# Side-chain swaps in a minibinder against a HypC/HybG/HupF chaperone

The binder covered a largely hydrophobic surface on a HypC/HybG/HupF family hydrogenase formation chaperone from Pseudomonadota. This surface ran from a group of strands and loops, across the N terminus, to a helical region.

Target sequence: MCVATPVQVVESQEVMSLCRGRNGDESVNMLLIGQQPVGTWVLSFLGWAREVIDEQRAKEIDLALDGLQQIMDGADAIDVAYHFPGLGQTAVEVGP

Starting binder sequence: GKKKKKYDKKKFKKIVSKIIKKFEKEDKKMFKEHKEELKEMDEIKEKSLKGELDKEEAEEAKKKLKELFEKNEEMQLRLIREIAREVKEAQQ

Predicted structure:
């Protein structure tokens, strides 16, 4: 299953920037959003930067992905408020 | 710690496994339906690395990739939402 993951720019280049995230370093194509300065967080999908995100959002997504991984690894319980703070509250319903 | 291990672990894992398999099927279908776009994506990446992608090609590439990425975003949000719902219900 392919999911977008947060990565942080560590070497900024015009097209392919080196980024660092939960799965290590990867070369990310910046064509869709333009070149970003070092330290910028982006969502990477299939090696492409899909959008710029702030650090808080990156942490939230990584926490959700960590929670998902723990569940898939057979965890009996996880801290829902810790792993899904925004999604557990508002994302449970489609509307508000 | 609000609630402890009070949910049926076997039933919970079965439900989560069904959700994961559902999204894996959707993911596979999306990549199958967009096989040519994904191939073009690799070609566009290669051209951009060589500096051979002109402005018009770049804009066309952005347009073609936008639909795929929007579908992925919707699928990922639904996956996370469905999993979070099941976890919250199982642990209440």
């Amino acid at each position: 299953m392919c999911v977008a993951t947060p990565v942080q720019v560590v070497e900024s280049q015009e097209v392919m920037s080196l980024c660092r995230g939960r799965n290590g370093d990867e070369s990310v194509n910046m064509l869709l959003i333009g070149q970003q300065p070092v330290g910028t967080w982006v969502l990477s999908f299939l090696g492409w930067a899909r959008e710029v995100i702030d650090e808080q959002r990156a942490k939230e997504i990584d926490l959700a992905l960590d929670g998902l991984q723990q569940i898939m690894d057979g965890a009996d319980a996880i801290d829902v408020a810790y792993h899904f703070p925004g999604l557990g509250q508002t994302a449970v319903e489609v509307g508000p | 710690g609000k609630k402890k291990k009070k949910y049926d672990k076997k039933k919970f894992k079965k439900i989560v496994s069904k959700i994961i398999k559902k999204f894996e099927k959707e993911d596979k279908k999306m990549f199958k339906e967009h096989k040519e776009e994904l191939k073009e994506m690799d070609e566009i990446k290669e051209k951009s690395l060589k500096g051979e992608l002109d402005k018009e090609e770049a804009e066309e590439a952005k347009k073609k990739l936008k639909e795929l990425f929007e579908k992925n975003e919707e699928m990922q949000l639904r996956l996370i939402r469905e999993i979070a719902r099941e976890v919250k219900e199982a642990q209440q």

The 92-residue binder laid two helices across target L32, F45, W48 and R50 at one end, M1 and C2 in the middle, and L68, I71, V80 and F84 at the other end. All structures and binding effects were computed, not measured. Each round applied one or more swaps to the template, meaning the best design up to that point.

## Round 1: K to S at position 5, L to Q at 53, A to Q at 84

Binder loop residues K5 and L53 grazed target A77 and rested on target L31, respectively, while A84 in helix 2 met target F84. Predicted binding with these swaps worsened, and the template stood. S5 and Q53 made no lasting contact, and Q84 only brushed target L87. Lost hydrophobic contact probably contributed, although no swap was tested alone.

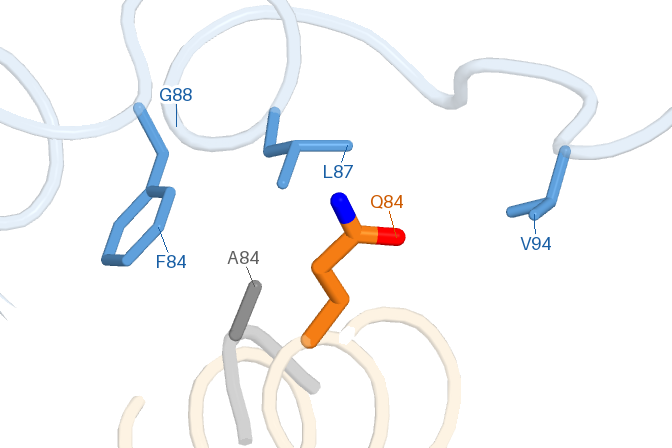
A to Q at position 84, with the old side chain gray, the new one orange, and target F84, L87, G88 and V94 blue. Throughout, dashed lines are the polar contacts of just the one model drawn; a bond that most other predictions lack is treated as absent in the text.

## Round 2: F to Y at position 69

F69 in helix 2 sat among target L32, F45, W48 and R50. The swap was flagged for a predicted affinity loss and dropped. Y69 kept these neighbors except target W48, and binder E73 gained a salt bridge with target R50. The added hydroxyl may have fitted this patch poorly in the starting pose.

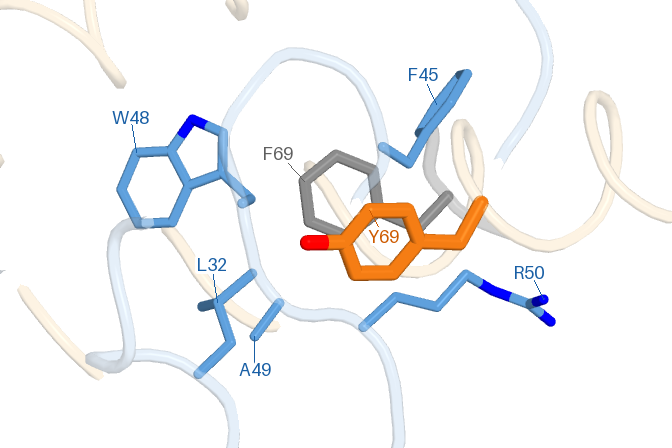
F to Y at position 69, with target L32, F45, W48 and R50.

## Round 3: G to H at position 1

G1, at the binder's N terminus, had no stable target contact. Carrying histidine, the binder was predicted to bind like the template, which was retained. H1 also stayed clear of the target, presumably too distant to matter.

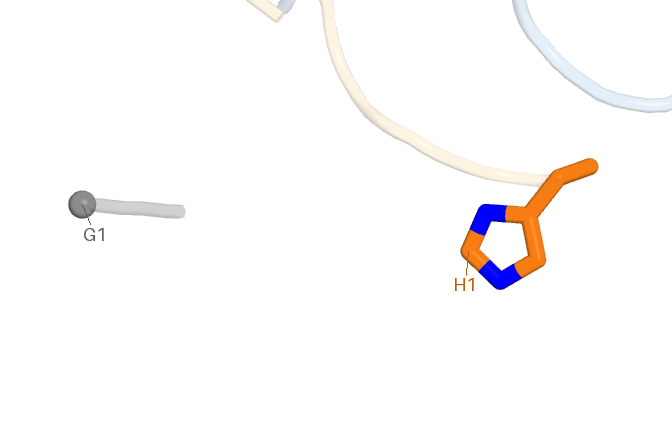
G to H at position 1, with the old binder overlaid on the new pose and no target residue near enough to draw.

## Round 4: L to Y at position 38

L38 in helix 1 only skimmed target L46. Predicted binding with tyrosine improved, and the variant became the template. Y38 lay against target L46, suggesting that the larger ring reached hydrophobic surface that leucine had left uncovered. The gain came despite binder Y7 losing hydrogen bonds to the backbone of target D76 and A77.

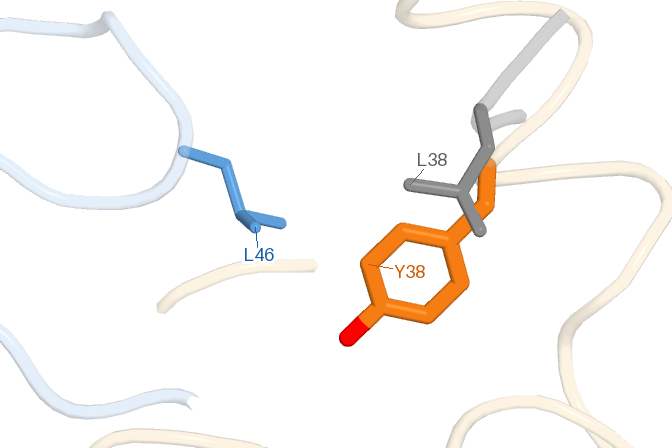
L to Y at position 38, with target L46.

## Round 5: L to H at position 65

Binder L65 in helix 2 nestled against target L32 and W48. The swap was flagged for a large predicted affinity loss and discarded. H65 kept both neighbors, but binder M41 parted from target L46 and binder K45 from target W48. A polar imidazole was probably costly to bury here.

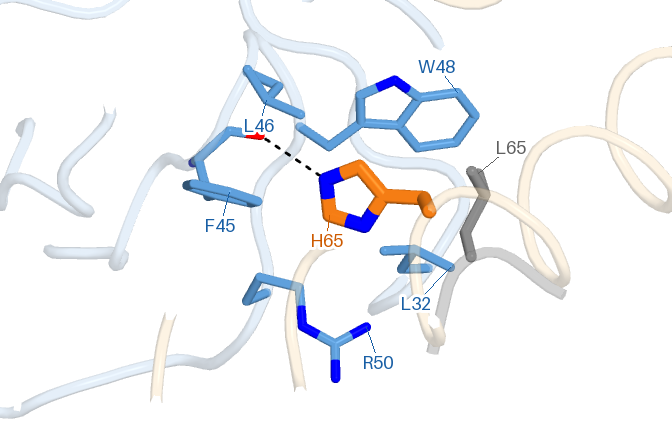
L to H at position 65, with target L32, F45, L46, W48 and R50.

## Round 6: F to Y at position 69

In the template containing Y38, F69 still contacted target L32, F45, W48 and R50. Carrying Y69, the binder was predicted to bind far worse than the template, which stood. The ring retained target F45 and R50 but lost L32 and W48, perhaps displaced by its hydroxyl's need for water or a polar partner.

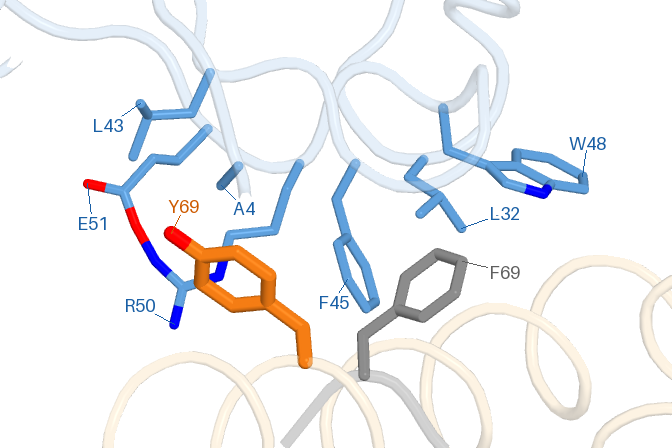
F to Y at position 69, with target A4, L32, L43, F45, W48 and R50.

## Round 7: K to R at position 13, F to Y at 31, L to N at 65

In helix 1, K13 hydrogen-bonded to the backbone of target G74 and A75 and formed a salt bridge with target D76, while F31 had no lasting contact. Binder L65 met target L32 and W48. Predicted binding with these swaps worsened sharply, and they were dropped. The variant could not be placed reliably, leaving its contacts unknown. Polar asparagine at 65 was a plausible but unisolated cause.

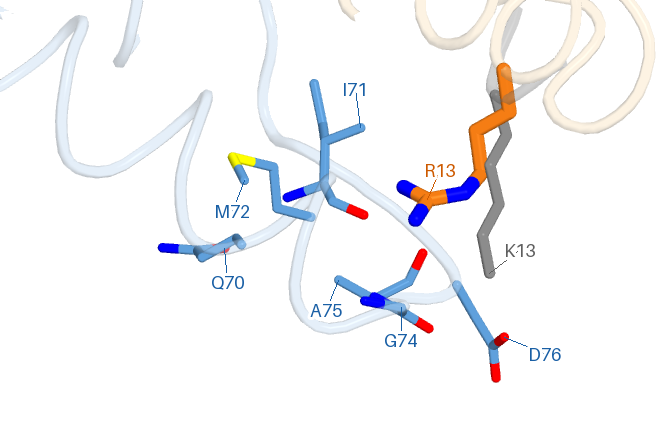
K to R at position 13, overlaid on the earlier pose, with target I71, M72, G74, A75 and D76.

## Round 8: A to I at position 61

A61 in helix 2 lightly touched target L31. The swap was flagged for a predicted affinity loss and was not kept. I61 reached target W48, but binder K45 lost that ring and binder L65 lost target L32. The branched side chain may have crowded neighbors that already fitted.

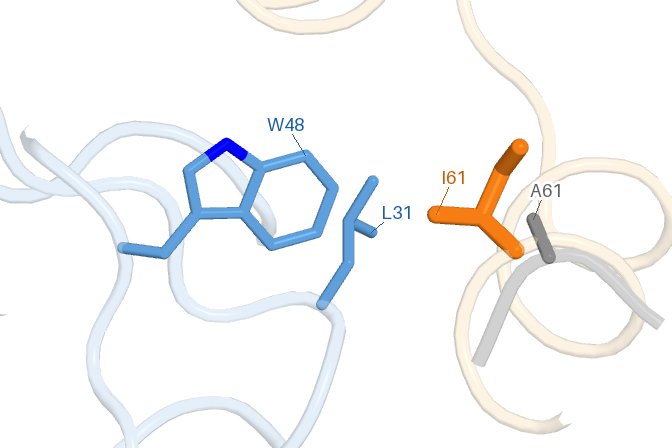
A to I at position 61, with target L31 and W48.

## Round 9: E to L at position 24, D to E at 27, L to Y at 65

In helix 1, E24 grazed target M72 and D27 rested on target C2, while binder L65 contacted target L32 and W48. Carrying these swaps, the binder was predicted to bind worse than the template, which remained. L24 and E27 both reached target M1, and E27 hydrogen-bonded to the target C2 backbone, but Y65 had no stable contact. The loss at 65 may have outweighed those additions.

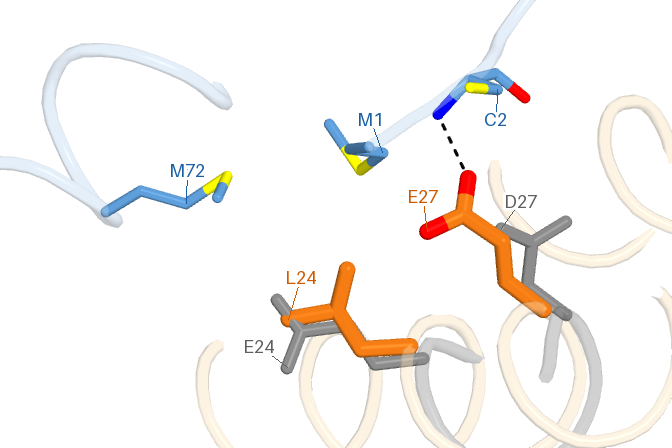
D to E at position 27 and E to L at position 24, with target M1, C2 and M72.

## Round 10: K to D at position 66

K66 in helix 2 made only glancing contact with target L32. Predicted binding with aspartate improved, and D66 joined Y38 in the template. D66 formed a salt bridge with target R50, so reversing the charge probably replaced repulsion with attraction.

The pose also shifted. Binder Y38 reached target C2 and binder K45 hydrogen-bonded to the target L46 backbone, while binder K13 gave up its salt bridge with target D76.

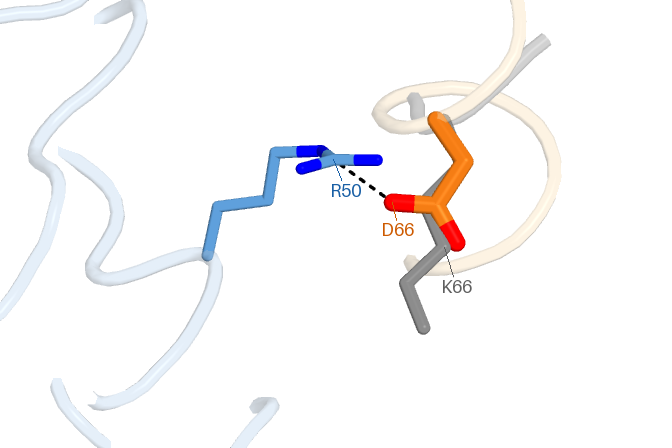
K to D at position 66, with target R50 and the old binder overlaid on the new pose.

## Round 11: Y to D at position 7, K to L at 62, I to M at 80

Binder loop residue Y7 hydrogen-bonded to the target D76 backbone and leaned on target A77. In helix 2, K62 met target L32, and I80 met target L68 and F84. The set was flagged for a large predicted affinity loss and discarded. In a shifted pose, D7 lost steady contact, L62 moved to target W48, and M80 merely brushed the helical region. Repulsion between D7 and target D76, or a looser fit by flexible methionine, could have contributed.

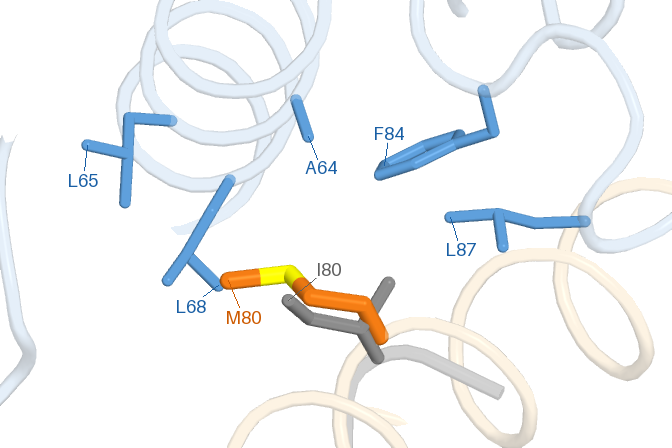
I to M at position 80, with target A64, L65, L68, F84 and L87 and the old binder overlaid on the new pose.

## Round 12: K to R at position 9, F to Y at 69, V to W at 87

K9 in helix 1 grazed target D76. In helix 2, F69 now contacted target A4, L43, F45 and R50, and V87 touched target V80. Carrying these swaps, the binder was predicted to bind better than the template and replaced it.

R9 remained marginal, and Y69 kept target A4, F45 and R50. W87 covered target A77 and V80 and hydrogen-bonded to the target I78 backbone. The indole, with its broad face and NH donor, offered a plausible explanation, but no swap was isolated. Tyrosine at 69 may have been tolerated because the ring no longer relied on target L32 and W48, as it had in the templates of rounds 2 and 6.

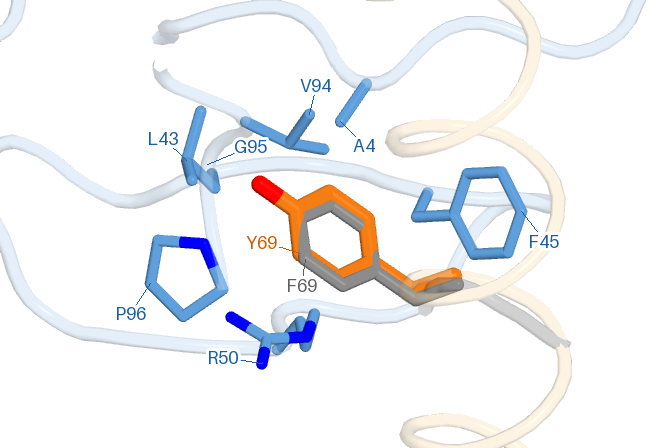
F to Y at position 69, with target A4, L43, F45, R50 and V94.

## Round 13: L to H at position 65

Binder L65 was now enclosed by target L32, F45, L46, W48 and R50. Predicted binding with histidine worsened greatly, and leucine stayed. H65 gained a hydrogen bond to target R50 but lost target L46, as did the backbone-directed hydrogen bond from binder K45. The new bond apparently could not repay the burial of a polar ring.

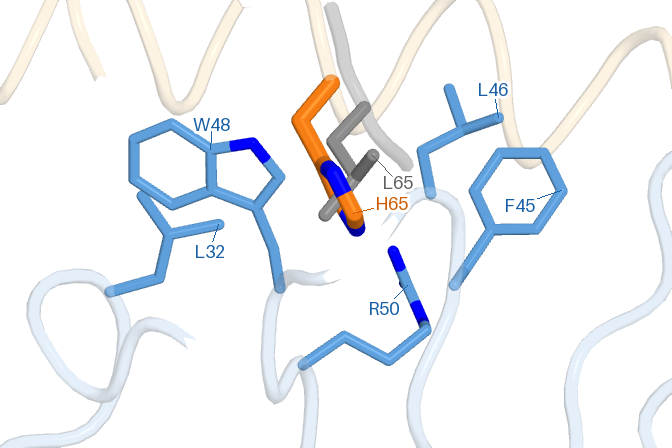
L to H at position 65, with target L32, F45, L46, W48 and R50.

## Round 14: L to E at position 49, L to H at 65, N to S at 72

L49 in helix 1 touched target M16. In helix 2, L65 filled the same pocket and N72 rested on target F45. The set was flagged for a large predicted affinity loss and dropped. E49 kept target M16, S72 added a hydrogen bond to the target C2 backbone, and H65 again traded target L46 for a hydrogen bond to R50. Given round 13, histidine alone could have accounted for the result.

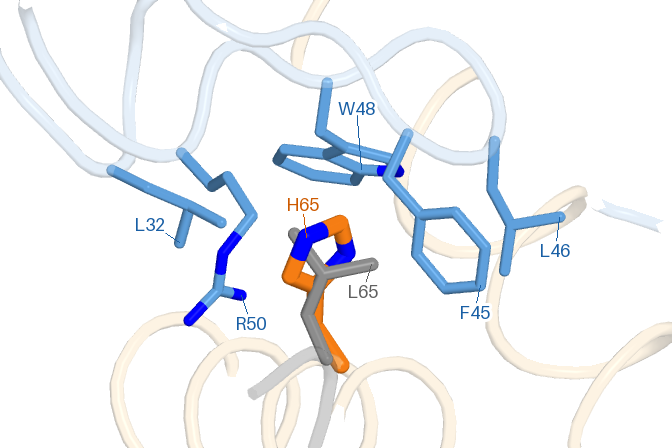
L to H at position 65, among target L32, F45, L46, W48 and R50.

## Round 15: D to F at position 27, K to W at 45, Y to L at 69

Binder D27 and K45 hydrogen-bonded to the backbone of target M1 and L46, respectively. K45 also lay along target W48, and Y69 met target A4, F45 and R50. Carrying these swaps, the binder was predicted to bind far worse than the template, which stood. In a different pose, F27 lacked steady contact, W45 met target M16, N29, G47 and W48, and L69 met target F45, W48 and R50. The lost hydrogen bonds may have helped to position helix 1.

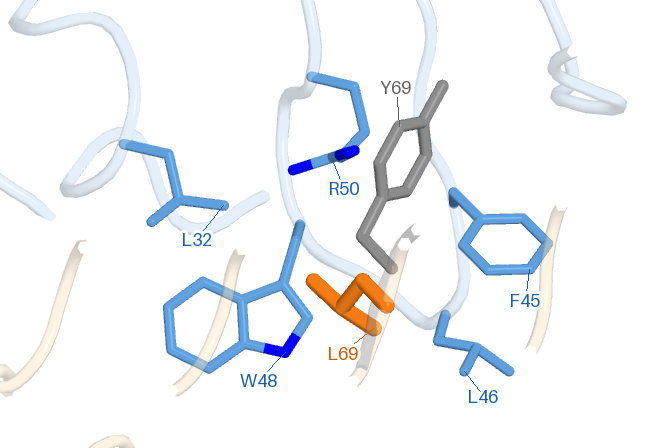
Y to L at position 69, with target L32, F45, L46, W48 and R50 and the old binder overlaid on the new pose.

## Round 16: L to Y at position 68

Binder L68 in helix 2 only skimmed target F45 and L46. The swap was flagged for a large predicted affinity loss and discarded. No dependable pose emerged, so contacts could not explain the result. Tyrosine might have crowded the interface or disturbed the binder's own helix packing.

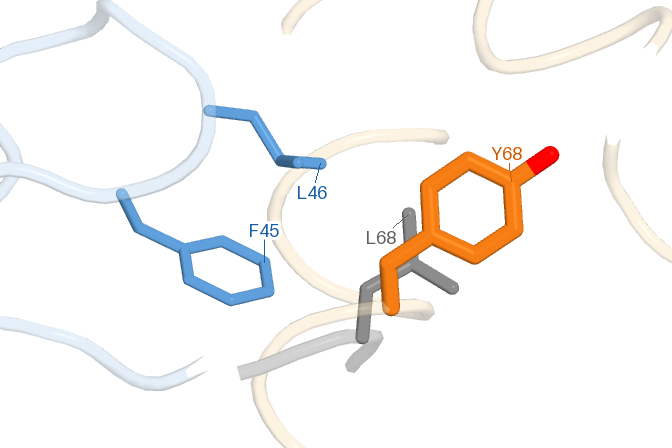
L to Y at position 68, with target F45 and L46.

## Round 17: F to H at position 12, F to I at 23, Q to M at 76

In helix 1, F12 touched target D76 and F23 met target M1 and M72. Q76 in helix 2 hydrogen-bonded to the target C2 backbone. Predicted binding with these swaps worsened, and none was kept. H12 added a hydrogen bond to the target D76 backbone, I23 retained both methionines, and M76 contacted target M1, V3 and L68. Losing the hydrogen bonds from binder Q76 and D27 may have outweighed the new contacts.

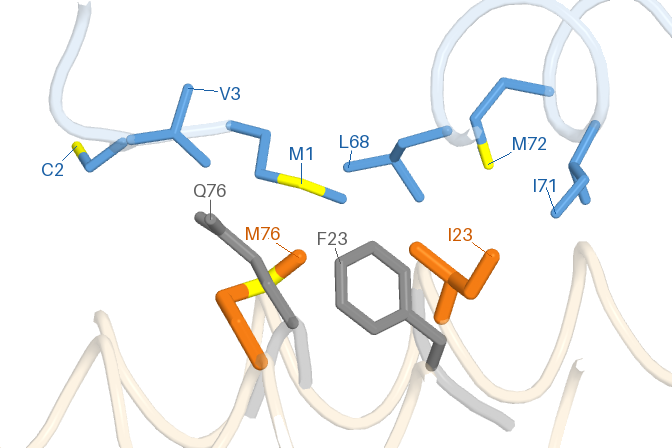
Q to M at position 76 and F to I at position 23, with target M1, C2, V3, L68, I71 and M72.

## Round 18: N to S at position 72

Binder N72 lay against target F45. Carrying serine, the binder was predicted to bind worse than the template, which was retained. S72 kept that contact and hydrogen-bonded to the target C2 backbone, but binder Q76 lost its own bond there. The smaller side chain seemed to relocate a hydrogen bond without adding one.

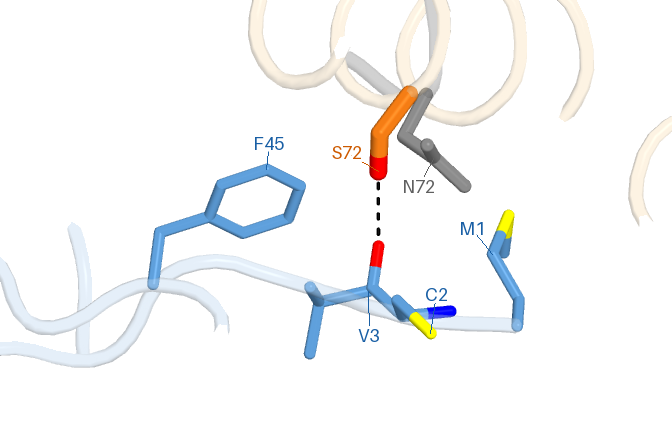
N to S at position 72, with target M1, C2, V3 and F45.

## Round 19: M to I at position 41

M41 in helix 1 rested on target W48. Predicted binding with isoleucine worsened, and methionine stayed. I41 still met that ring, but binder L65 lost target L32 and binder R81 lost target L87. The stiffer, branched side chain may have altered how the helices sat.

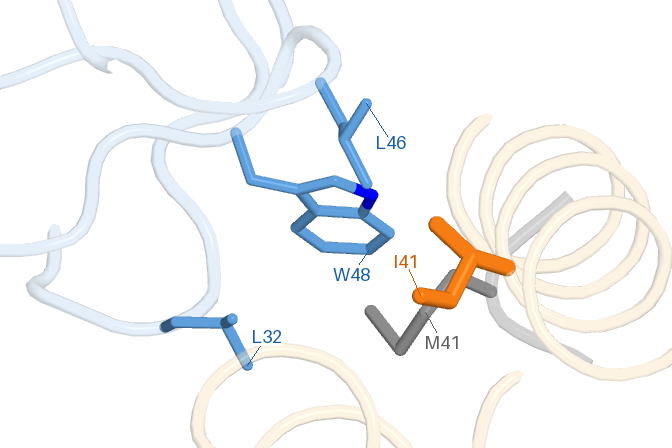
M to I at position 41, with target L32, L46 and W48.

## The resulting design

The best design came from round 12 and was predicted to bind far better than the start. It carried K to R at position 9, L to Y at 38, K to D at 66, F to Y at 69 and V to W at 87, and its interface was modelled with confidence.

Final binder sequence: GKKKKKYDRKKFKKIVSKIIKKFEKEDKKMFKEHKEEYKEMDEIKEKSLKGELDKEEAEEAKKKLDELYEKNEEMQLRLIREIAREWKEAQQ

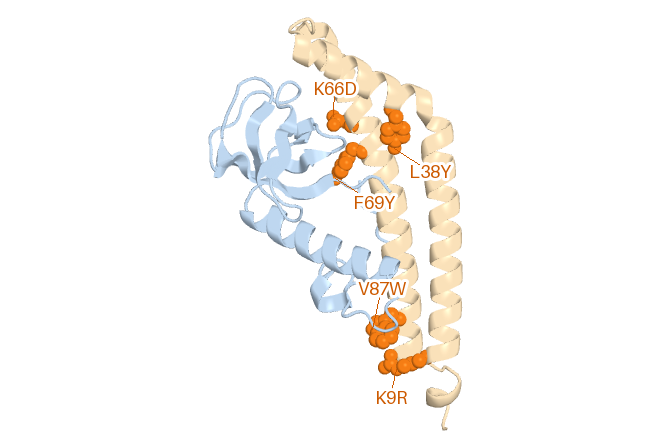
The whole final complex, with the target pale blue, the binder pale orange, and side chains differing from the start as orange spheres.

## What the target wanted from a binder

Over the patch formed by target L32, F45, L46 and W48, the predictions favored leucine at binder position 65, supported by tyrosine at 38, flexible methionine at 41 and aspartate at 66 opposite target R50. An aromatic ring suited position 69, with tyrosine accepted only in the shifted pose and alongside other swaps.

Near the target's N terminus, the favored design kept binder N72 and the polar D27 and Q76, which bonded to exposed backbone. Over the helical region it placed hydrophobic binder residues I20, F23, I80, I83 and W87, although their individual contributions were not isolated.

The predictions disfavored polar or aromatic replacements at binder position 65, extra bulk at 61 and 68, isoleucine at 41 and serine at 72. They also argued against judging a swap by its new contacts alone, since these often came at the expense of existing ones.